Designing a minibinder against Rhodopirellula protein disulfide-isomerase

This site on Rhodopirellula protein disulfide-isomerase posed a problem of mixed chemistry. Aromatic and aliphatic side chains lay among arginines and accessible backbone groups, so a binder had to cover a greasy surface while accommodating its polar neighbours. All structures and binding effects described here were predicted by computation, and none was measured in a laboratory.

Target sequence: MAAMTVFIGLVSSTASAEMPIIGKVVSSLSASKVARPSATELVSADTPMWHDDFDSGWAAARRSGRPMLIFITSEDCRFCDAMKQNTFCDASIRSRLANGFVPIILRPDTNPNILARIPVTTYPTTLLAVPRGKVIAHRVGYQPPDRLHELLGLAPSSPN

Starting 64-residue binder: MTILEKLKEKYPNDKDKAIKELTKYYGPKAFEAMVRAYQGNEKYYEKAEKYYNEFEEELEELKQ

Predicted structure:
């Protein structure tokens, strides 16, 4: 069926939803329909609040005691886009980030000065850090949900 | 003049703005220090903690 693309986009029918629909998960269930009311899902408290600059995320992490997950991207980055659409749209990842971390995304167009200070040349790069000044671990390249869960599991239970 | 003194003078009636600018001053320094320390430059471990401690101290003073 050459129109498989059709059932995705039209599945359609997603005219009203502004939020990124996690691609295709929609299809696993017998192609029926957008069965679940997605609007109710969108108001969930399990929606992480991404910071788009380091400073605001760092201050929030300091206030909350939570570790930071820092996602460093570039322009025209297919693996960055795939990670945004698959890994960061995964329900278990979203819930874990919303409840235990301060997620920060750094793009060169919005964070040119801070990214110029550090020698990160491969994208995406994902850092796990604590606000007192320690990067705990990093990953380079695309990380599917199970790999990101492994990284998140390295976080200390008490920040510092 | 220290950054704290400059911010107190520039924003004497707007603590939230002074705190935001203090954060913008220290955040990039802290980030650079923690990344460079992670990549093997041990001197930056102490710098990262120094920037965090200075930020903490000065933030508390701005809140007064």
């Amino acid at each position: 069926m050459a129109a498989m693309t059709v059932f995705i986009g039209l599945v359609s029918s997603t005219a009203s939803a502004e939020m990124p629909i996690i691609g295709k998960v929609v299809s696993s269930l017998s192609a029926s329909k957008v069965a679940r009311p997605s609007a109710t899902e969108l108001v969930s408290a399990d929606t992480p609040m991404w910071h788009d600059d380091f400073d605001s995320g760092w201050a929030a992490a300091r206030r909350s005691g939570r570790p930071m997950l820092i996602f460093i991207t570039s322009e025209d980055c297919r693996f960055c886009d795939a990670m945004k659409q698959n890994t960061f749209c995964d329900a278990s990842i979203r819930s874990r980030l919303a409840n235990g971390f301060v997620p920060i995304i750094l793009r060169p167009d919005t964070n040119p000065n801070i990214l110029a200070r550090i020698p990160v040349t491969t994208y995406p790069t994902t850092l796990l850090a604590v606000p007192r000044g320690k990067v705990i671990a990093h990953r380079v390249g695309y990380q599917p949900p199970d790999r990101l869960h492994e990284l998140l599991g390295l976080a200390p239970s008490s920040p510092n | 003049m220290t950054i704290l003194e400059k911010l107190k003078e520039k924003y004497p009636n707007d603590k939230d703005k002074a705190i935001k600018e203090l954060t913008k001053y220290y955040g990039p320094k802290a980030f650079e220090a923690m990344v460079r320390a992670y990549q093997g430059n041990e001197k930056y471990y102490e710098k990262a903690e120094k920037y965090y401690n200075e930020f903490e101290e000065e933030l508390e003073e701005l809140k007064q």

The binder's second helix set Phe31 among the target's Phe54, Ile70, Leu106, Ile114, Ile118 and Leu127, and laid Tyr38 along the target strand from Val135 to His138. Its third helix met the target's Trp58, Arg62 and Arg132. Each variant was built on the best design so far, the working design.

The first swap, E56Y in helix 3, was expected to reduce affinity greatly. Glu56 had formed a salt bridge with the target's Arg62, whereas tyrosine only lay against it. A bulky neutral ring may have suited this spot less well than a flexible acid.

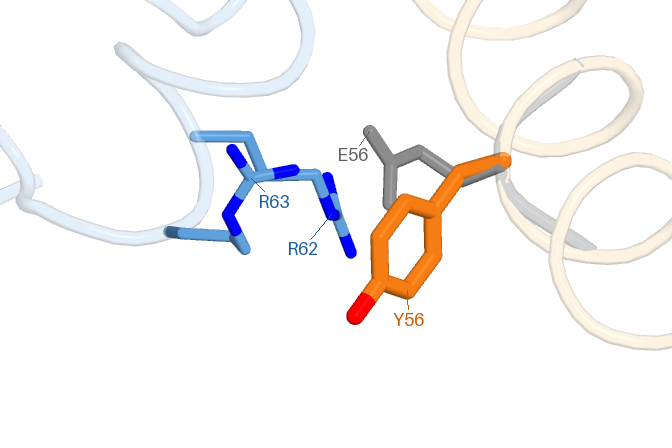
E56Y beside target Arg62 and Arg63, with the old binder laid onto the new pose, the old side chain gray, the new one orange and target residues blue. Each close-up shows one of several predicted models, with close polar atoms joined by dashes; only those that persist from model to model count as bonds in the text.

L59V, further along that helix, left predicted affinity about the same. Both side chains merely grazed the target's Arg62. The binder's Glu56 lost its salt bridge here too, suggesting that this loss alone did not explain the previous result.

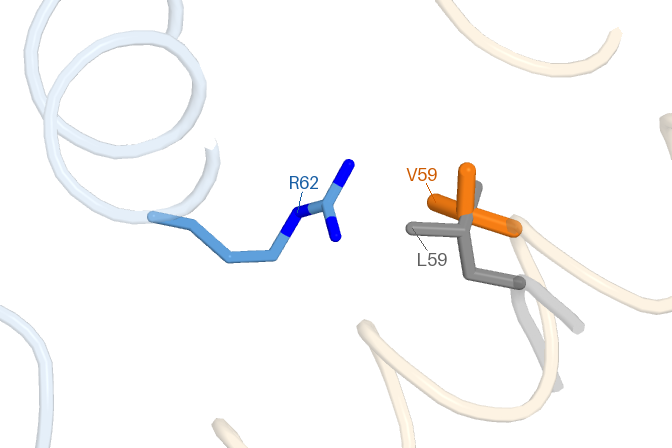
L59V beside target Arg62.

In helix 2, E32W was expected to reduce affinity. Tryptophan still rested on the target's Arg117 but could not replace glutamate's charge pairing. The binder's Arg36 and Tyr38 also lost hydrogen bonds to the target backbone, so the large ring may have disturbed the helix's seating.

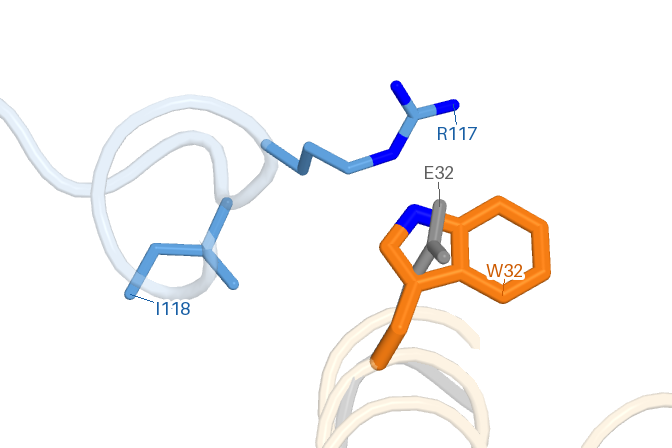
E32W with target Arg117 and Ile118.

Y52I made no appreciable difference to expected affinity. At this helix 3 position, isoleucine kept contact with the target's Trp58 and Arg132 but no longer reached Arg62 or Pro131. Tyrosine's extra reach appeared dispensable.

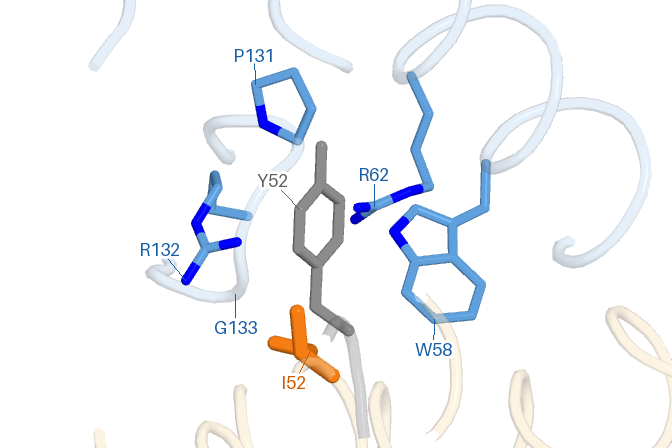
Y52I among target Trp58, Arg62, Pro131 and Arg132.

Together, F31H and Y38R were expected to reduce affinity sharply. The variant could not be placed on the target with confidence, leaving its contacts unknown. Putting polar and charged groups where aromatic rings had covered hydrophobic surface was a plausible cause, but neither swap could be blamed individually.

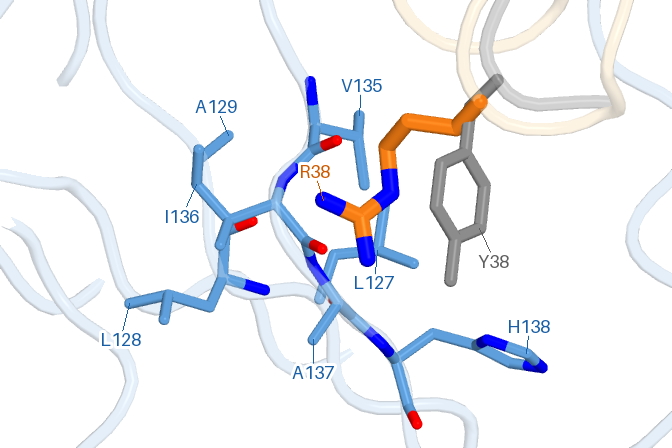
Y38R near target Val135, Ala137 and His138, with the variant laid onto the earlier design's pose.

The pair R36Q and Q39F was expected to enhance affinity, and this variant became the working design. Gln36 preserved arginine's hydrogen bond to the backbone of target Arg117. Where Gln39 had touched only the target's Pro119, phenylalanine also reached Val120 and His138. Broader nonpolar coverage of this loop and strand seemed the likelier benefit, although the swaps were not tested separately.

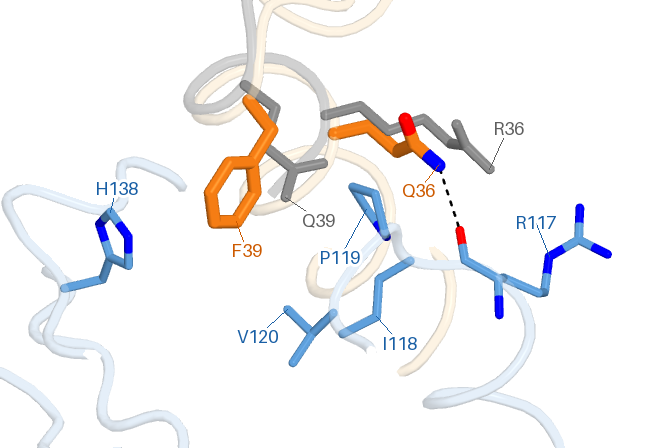
R36Q and Q39F with target Arg117, Pro119, Val120 and His138.

Combining K24N with F39S was expected to reduce affinity substantially. Binder position 24 only brushed the target's Asp55 before and after, while serine at 39 gave up the ring's packing and found no stable partner. That pointed toward position 39, without excluding a cost from K24N.

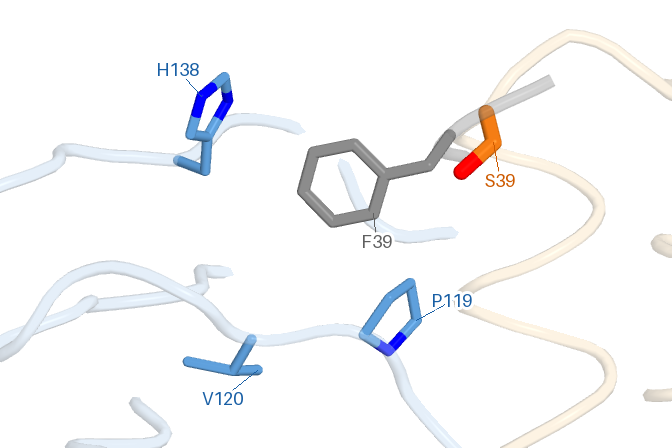
F39S with target Pro119, Val120 and His138.

With Y52W, predicted affinity was essentially unchanged. Tryptophan stayed against the target's Trp58 and Arg132, left Arg62 and formed a hydrogen bond to the backbone of Pro131. The new bond brought no evident net advantage.

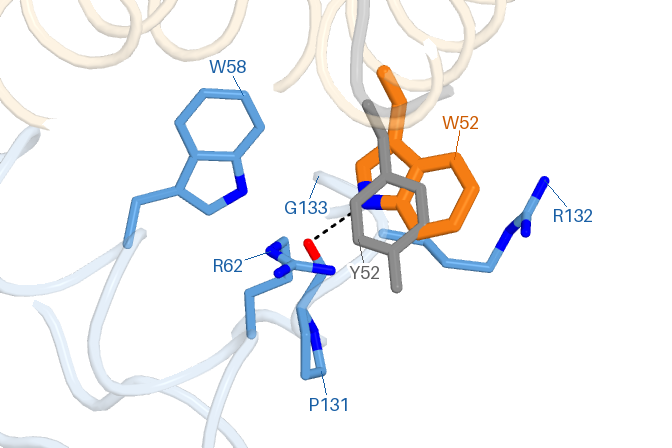
Y52W among target Trp58, Arg62, Pro131 and Arg132.

Q36N was expected to leave affinity much as it was. The shorter amide retained the hydrogen bond to the backbone of target Arg117 and added contact with Pro119, so either length seemed to fit.

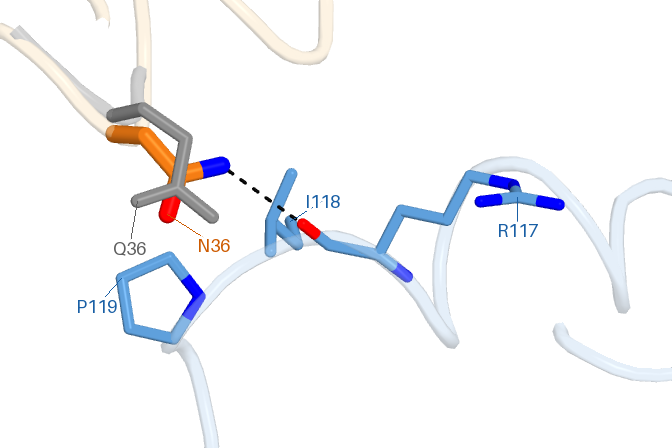
Q36N beside target Arg117, Ile118 and Pro119.

E49L had little effect on predicted affinity. Although Glu49 had paired with the target's Arg132 in the starting model, it scarcely reached that residue in the working design. Leucine was equally peripheral.

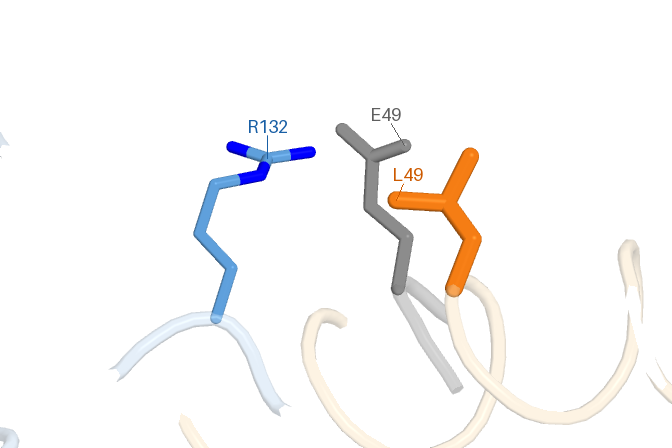
E49L beside target Arg132.

The double swap F31S and E32R was expected to reduce affinity greatly. Of the hydrophobic cluster around Phe31, serine touched only the target's Ile118. The binder adopted a different pose, with position 32 leaving target Arg117 and hydrogen bonding to His138 and the Val135 backbone. Both the vacated cluster and the reversed charge could have contributed.

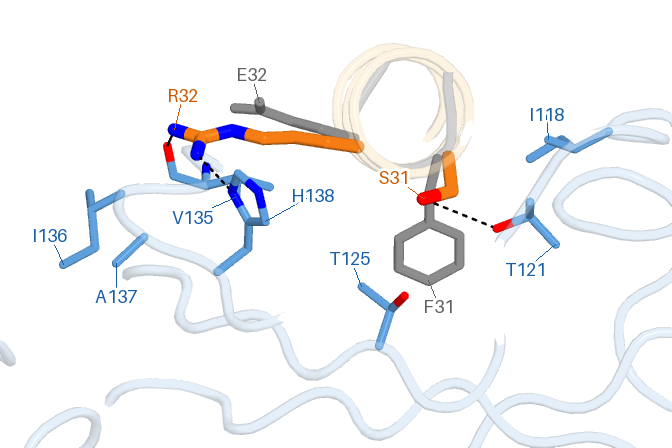
F31S and E32R with target Ile118, Val135 and His138, the old binder laid onto the new pose.

For F55N in helix 3, a large reduction in affinity was expected. Phenylalanine had lain against the target's Trp58 and Arg62. Asparagine hydrogen bonded to the arginine but lost the tryptophan, and the binder shifted, its Met34 leaving target Phe54 and Val135. The ring probably helped hold the whole binder in register.

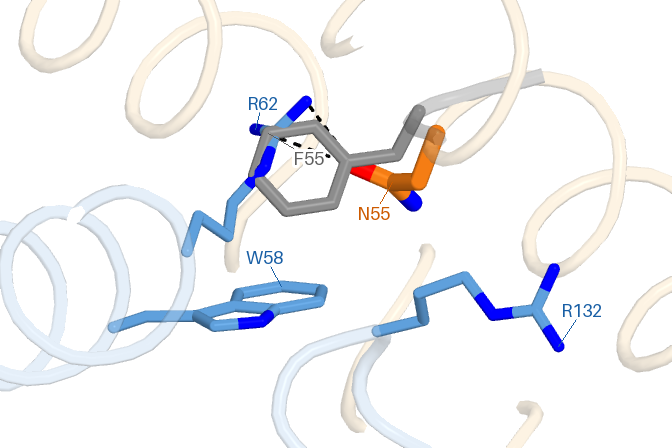
F55N with target Trp58, Arg62 and Arg132, the old binder laid onto the new pose.

E56W was expected to reduce affinity. Like tyrosine earlier, tryptophan touched the target's Arg62 without a salt bridge, and this time the binder's Phe55 lost contact with that arginine. Aromatic bulk at position 56 may have compounded the loss of charge.

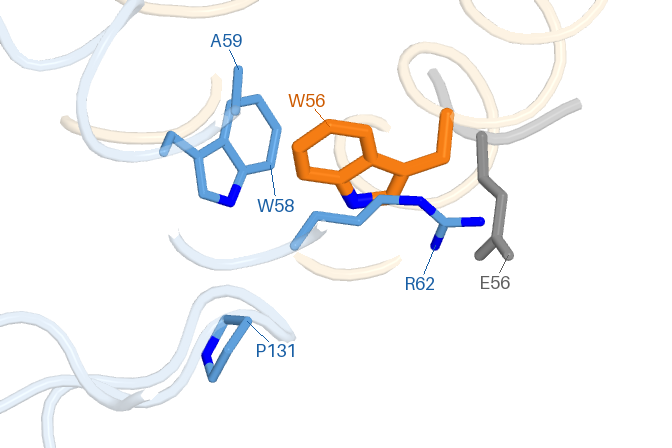
E56W near target Trp58, Ala59 and Arg62.

P28A, in helix 2, was expected to enhance affinity and was carried forward. Proline had rested on the target's Ile114, which alanine hardly reached, so the local contacts did not explain the gain. Alanine may have relaxed the helical backbone. Elsewhere, the binder's Tyr45 gained contact with target Lys134 and a hydrogen bond to the Val135 backbone.

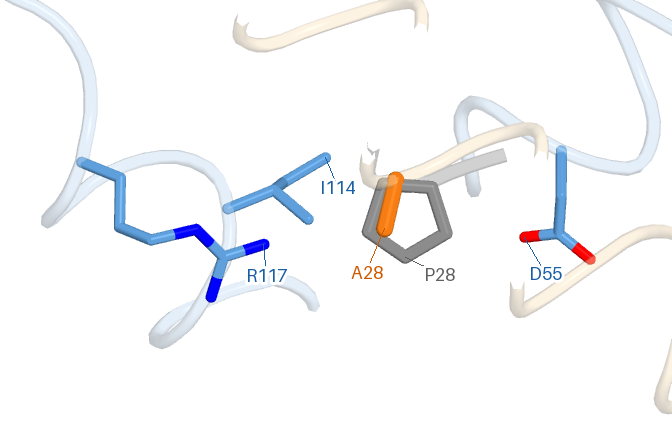
P28A with target Asp55, Ile114 and Arg117.

Expected affinity held steady with F55Y. Tyrosine covered the target's Trp58 and Arg62 just as phenylalanine had, consistent with the ring doing the work and the hydroxyl adding little.

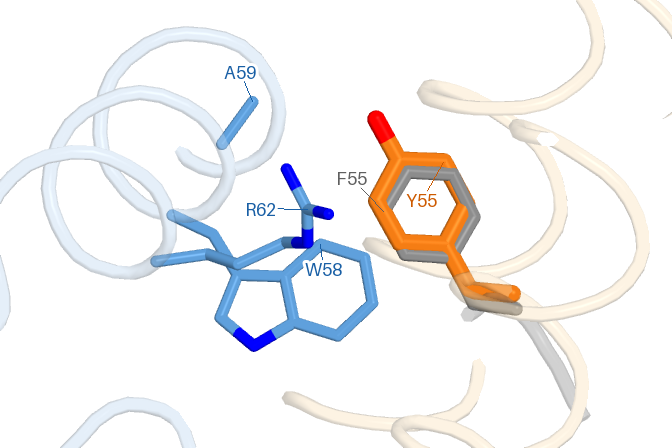
F55Y beside target Trp58, Ala59 and Arg62.

A30L was expected to enhance affinity, and it joined the working design. Leucine kept alanine's contact with the target's Trp58 and extended to Gly133, apparently filling spare room beside helix 2. The binder's Thr23 now reached Trp58 too, and its Met34 traded target Met68 for Ala129 and Lys134. The recent contacts of binder Tyr45 disappeared, suggesting they were not essential.

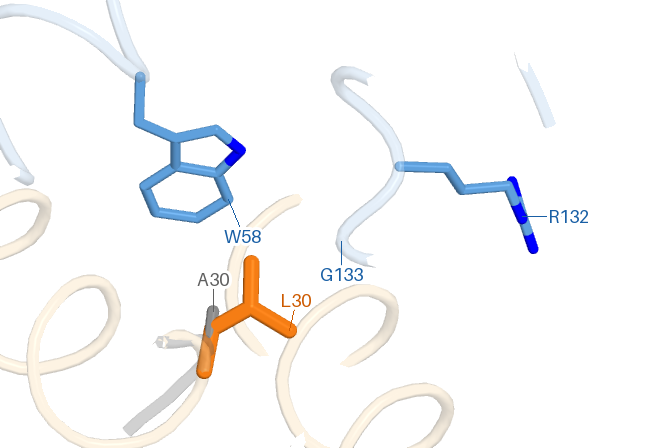
A30L with target Trp58, Arg132 and Gly133.

Y52L left predicted affinity about level. Leucine retained the target's Arg132 but lost Trp58. The binder's Tyr26 also parted from that tryptophan, and its Glu56 salt bridge opened, all without evident cost.

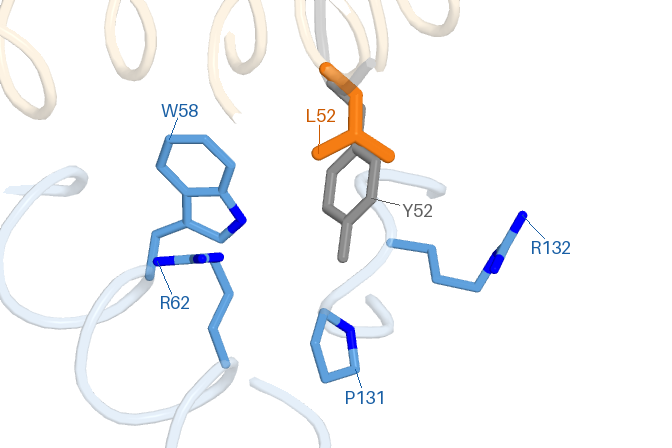
Y52L among target Trp58, Arg62, Pro131 and Arg132.

Y26I paired with F39S was expected to reduce affinity. Isoleucine only skimmed the target's Trp58, where tyrosine had packed, and serine abandoned target Val120, Leu127 and His138 while hardly reaching Pro119. The binder's Tyr38 also lost its bond to the His138 backbone. Since the Tyr26 contact had just seemed expendable, F39S was the stronger suspect, though again it was not isolated.

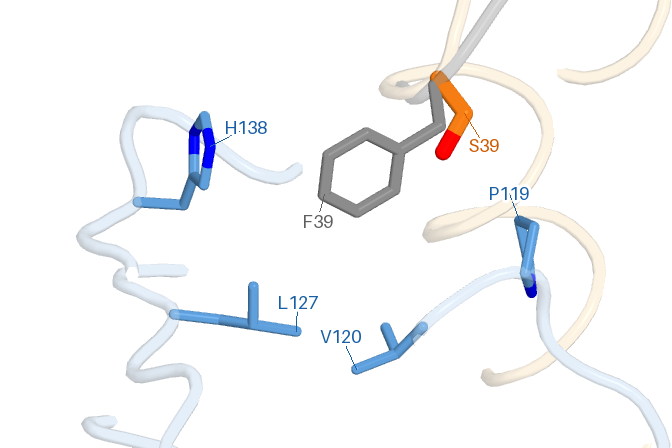
F39S with target Pro119, Val120, Leu127 and His138.

Q36E produced no clear change in expected affinity. Glutamate, lacking the amide's donor group, lost the hydrogen bond to the backbone of target Arg117 and drew away from Pro119. Either these contacts mattered little or gains elsewhere compensated, including a salt bridge from binder Glu49 to target Arg132.

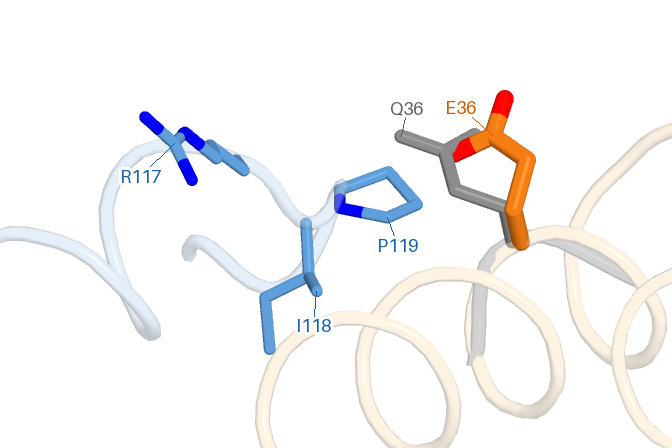
Q36E beside target Arg117, Ile118 and Pro119.

The best design overall carried P28A, A30L, R36Q and Q39F. Together these swaps were expected to enhance affinity greatly over the start, and the interface was modelled with confidence.

Final binder: MTILEKLKEKYPNDKDKAIKELTKYYGAKLFEAMVQAYFGNEKYYEKAEKYYNEFEEELEELKQ

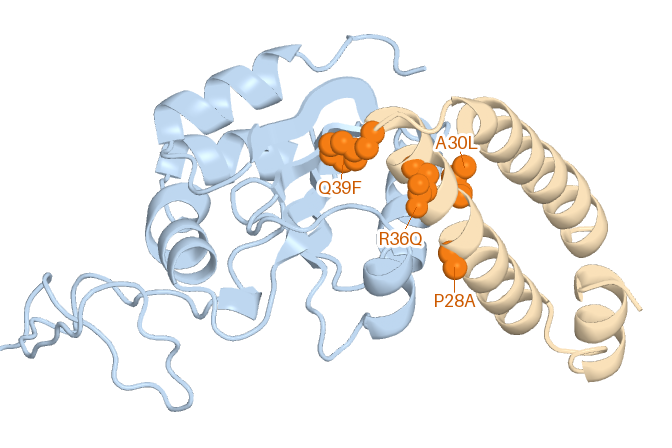
The whole final complex, with the target pale blue, the binder pale orange and the side chains changed by P28A, A30L, R36Q and Q39F as orange spheres.

For this target, the predictions favored a broad hydrophobic face on binder helix 2: Phe31 in the nonpolar cluster, Met34 and Tyr38 along the strand around target Val135, and Phe39 over target Pro119, Val120 and His138. The case for rings at 31, 38 and 39 rested on contacts and paired swaps, and that for Met34 on contacts alone. Single swaps supported leucine at 30 and an aromatic ring at 55, both against target Trp58, and alanine over proline at 28.

The predictions also favored glutamate over large aromatics at binder positions 32 and 56, facing target Arg117 and Arg62, although neither salt bridge persisted in every well-ranked model. Binder positions 36, 49, 52 and 59 tolerated the alternatives tried. The changes to avoid were bulky rings in place of those glutamates, and small, polar or charged replacements for the central aromatics, even when they offered new hydrogen bonds.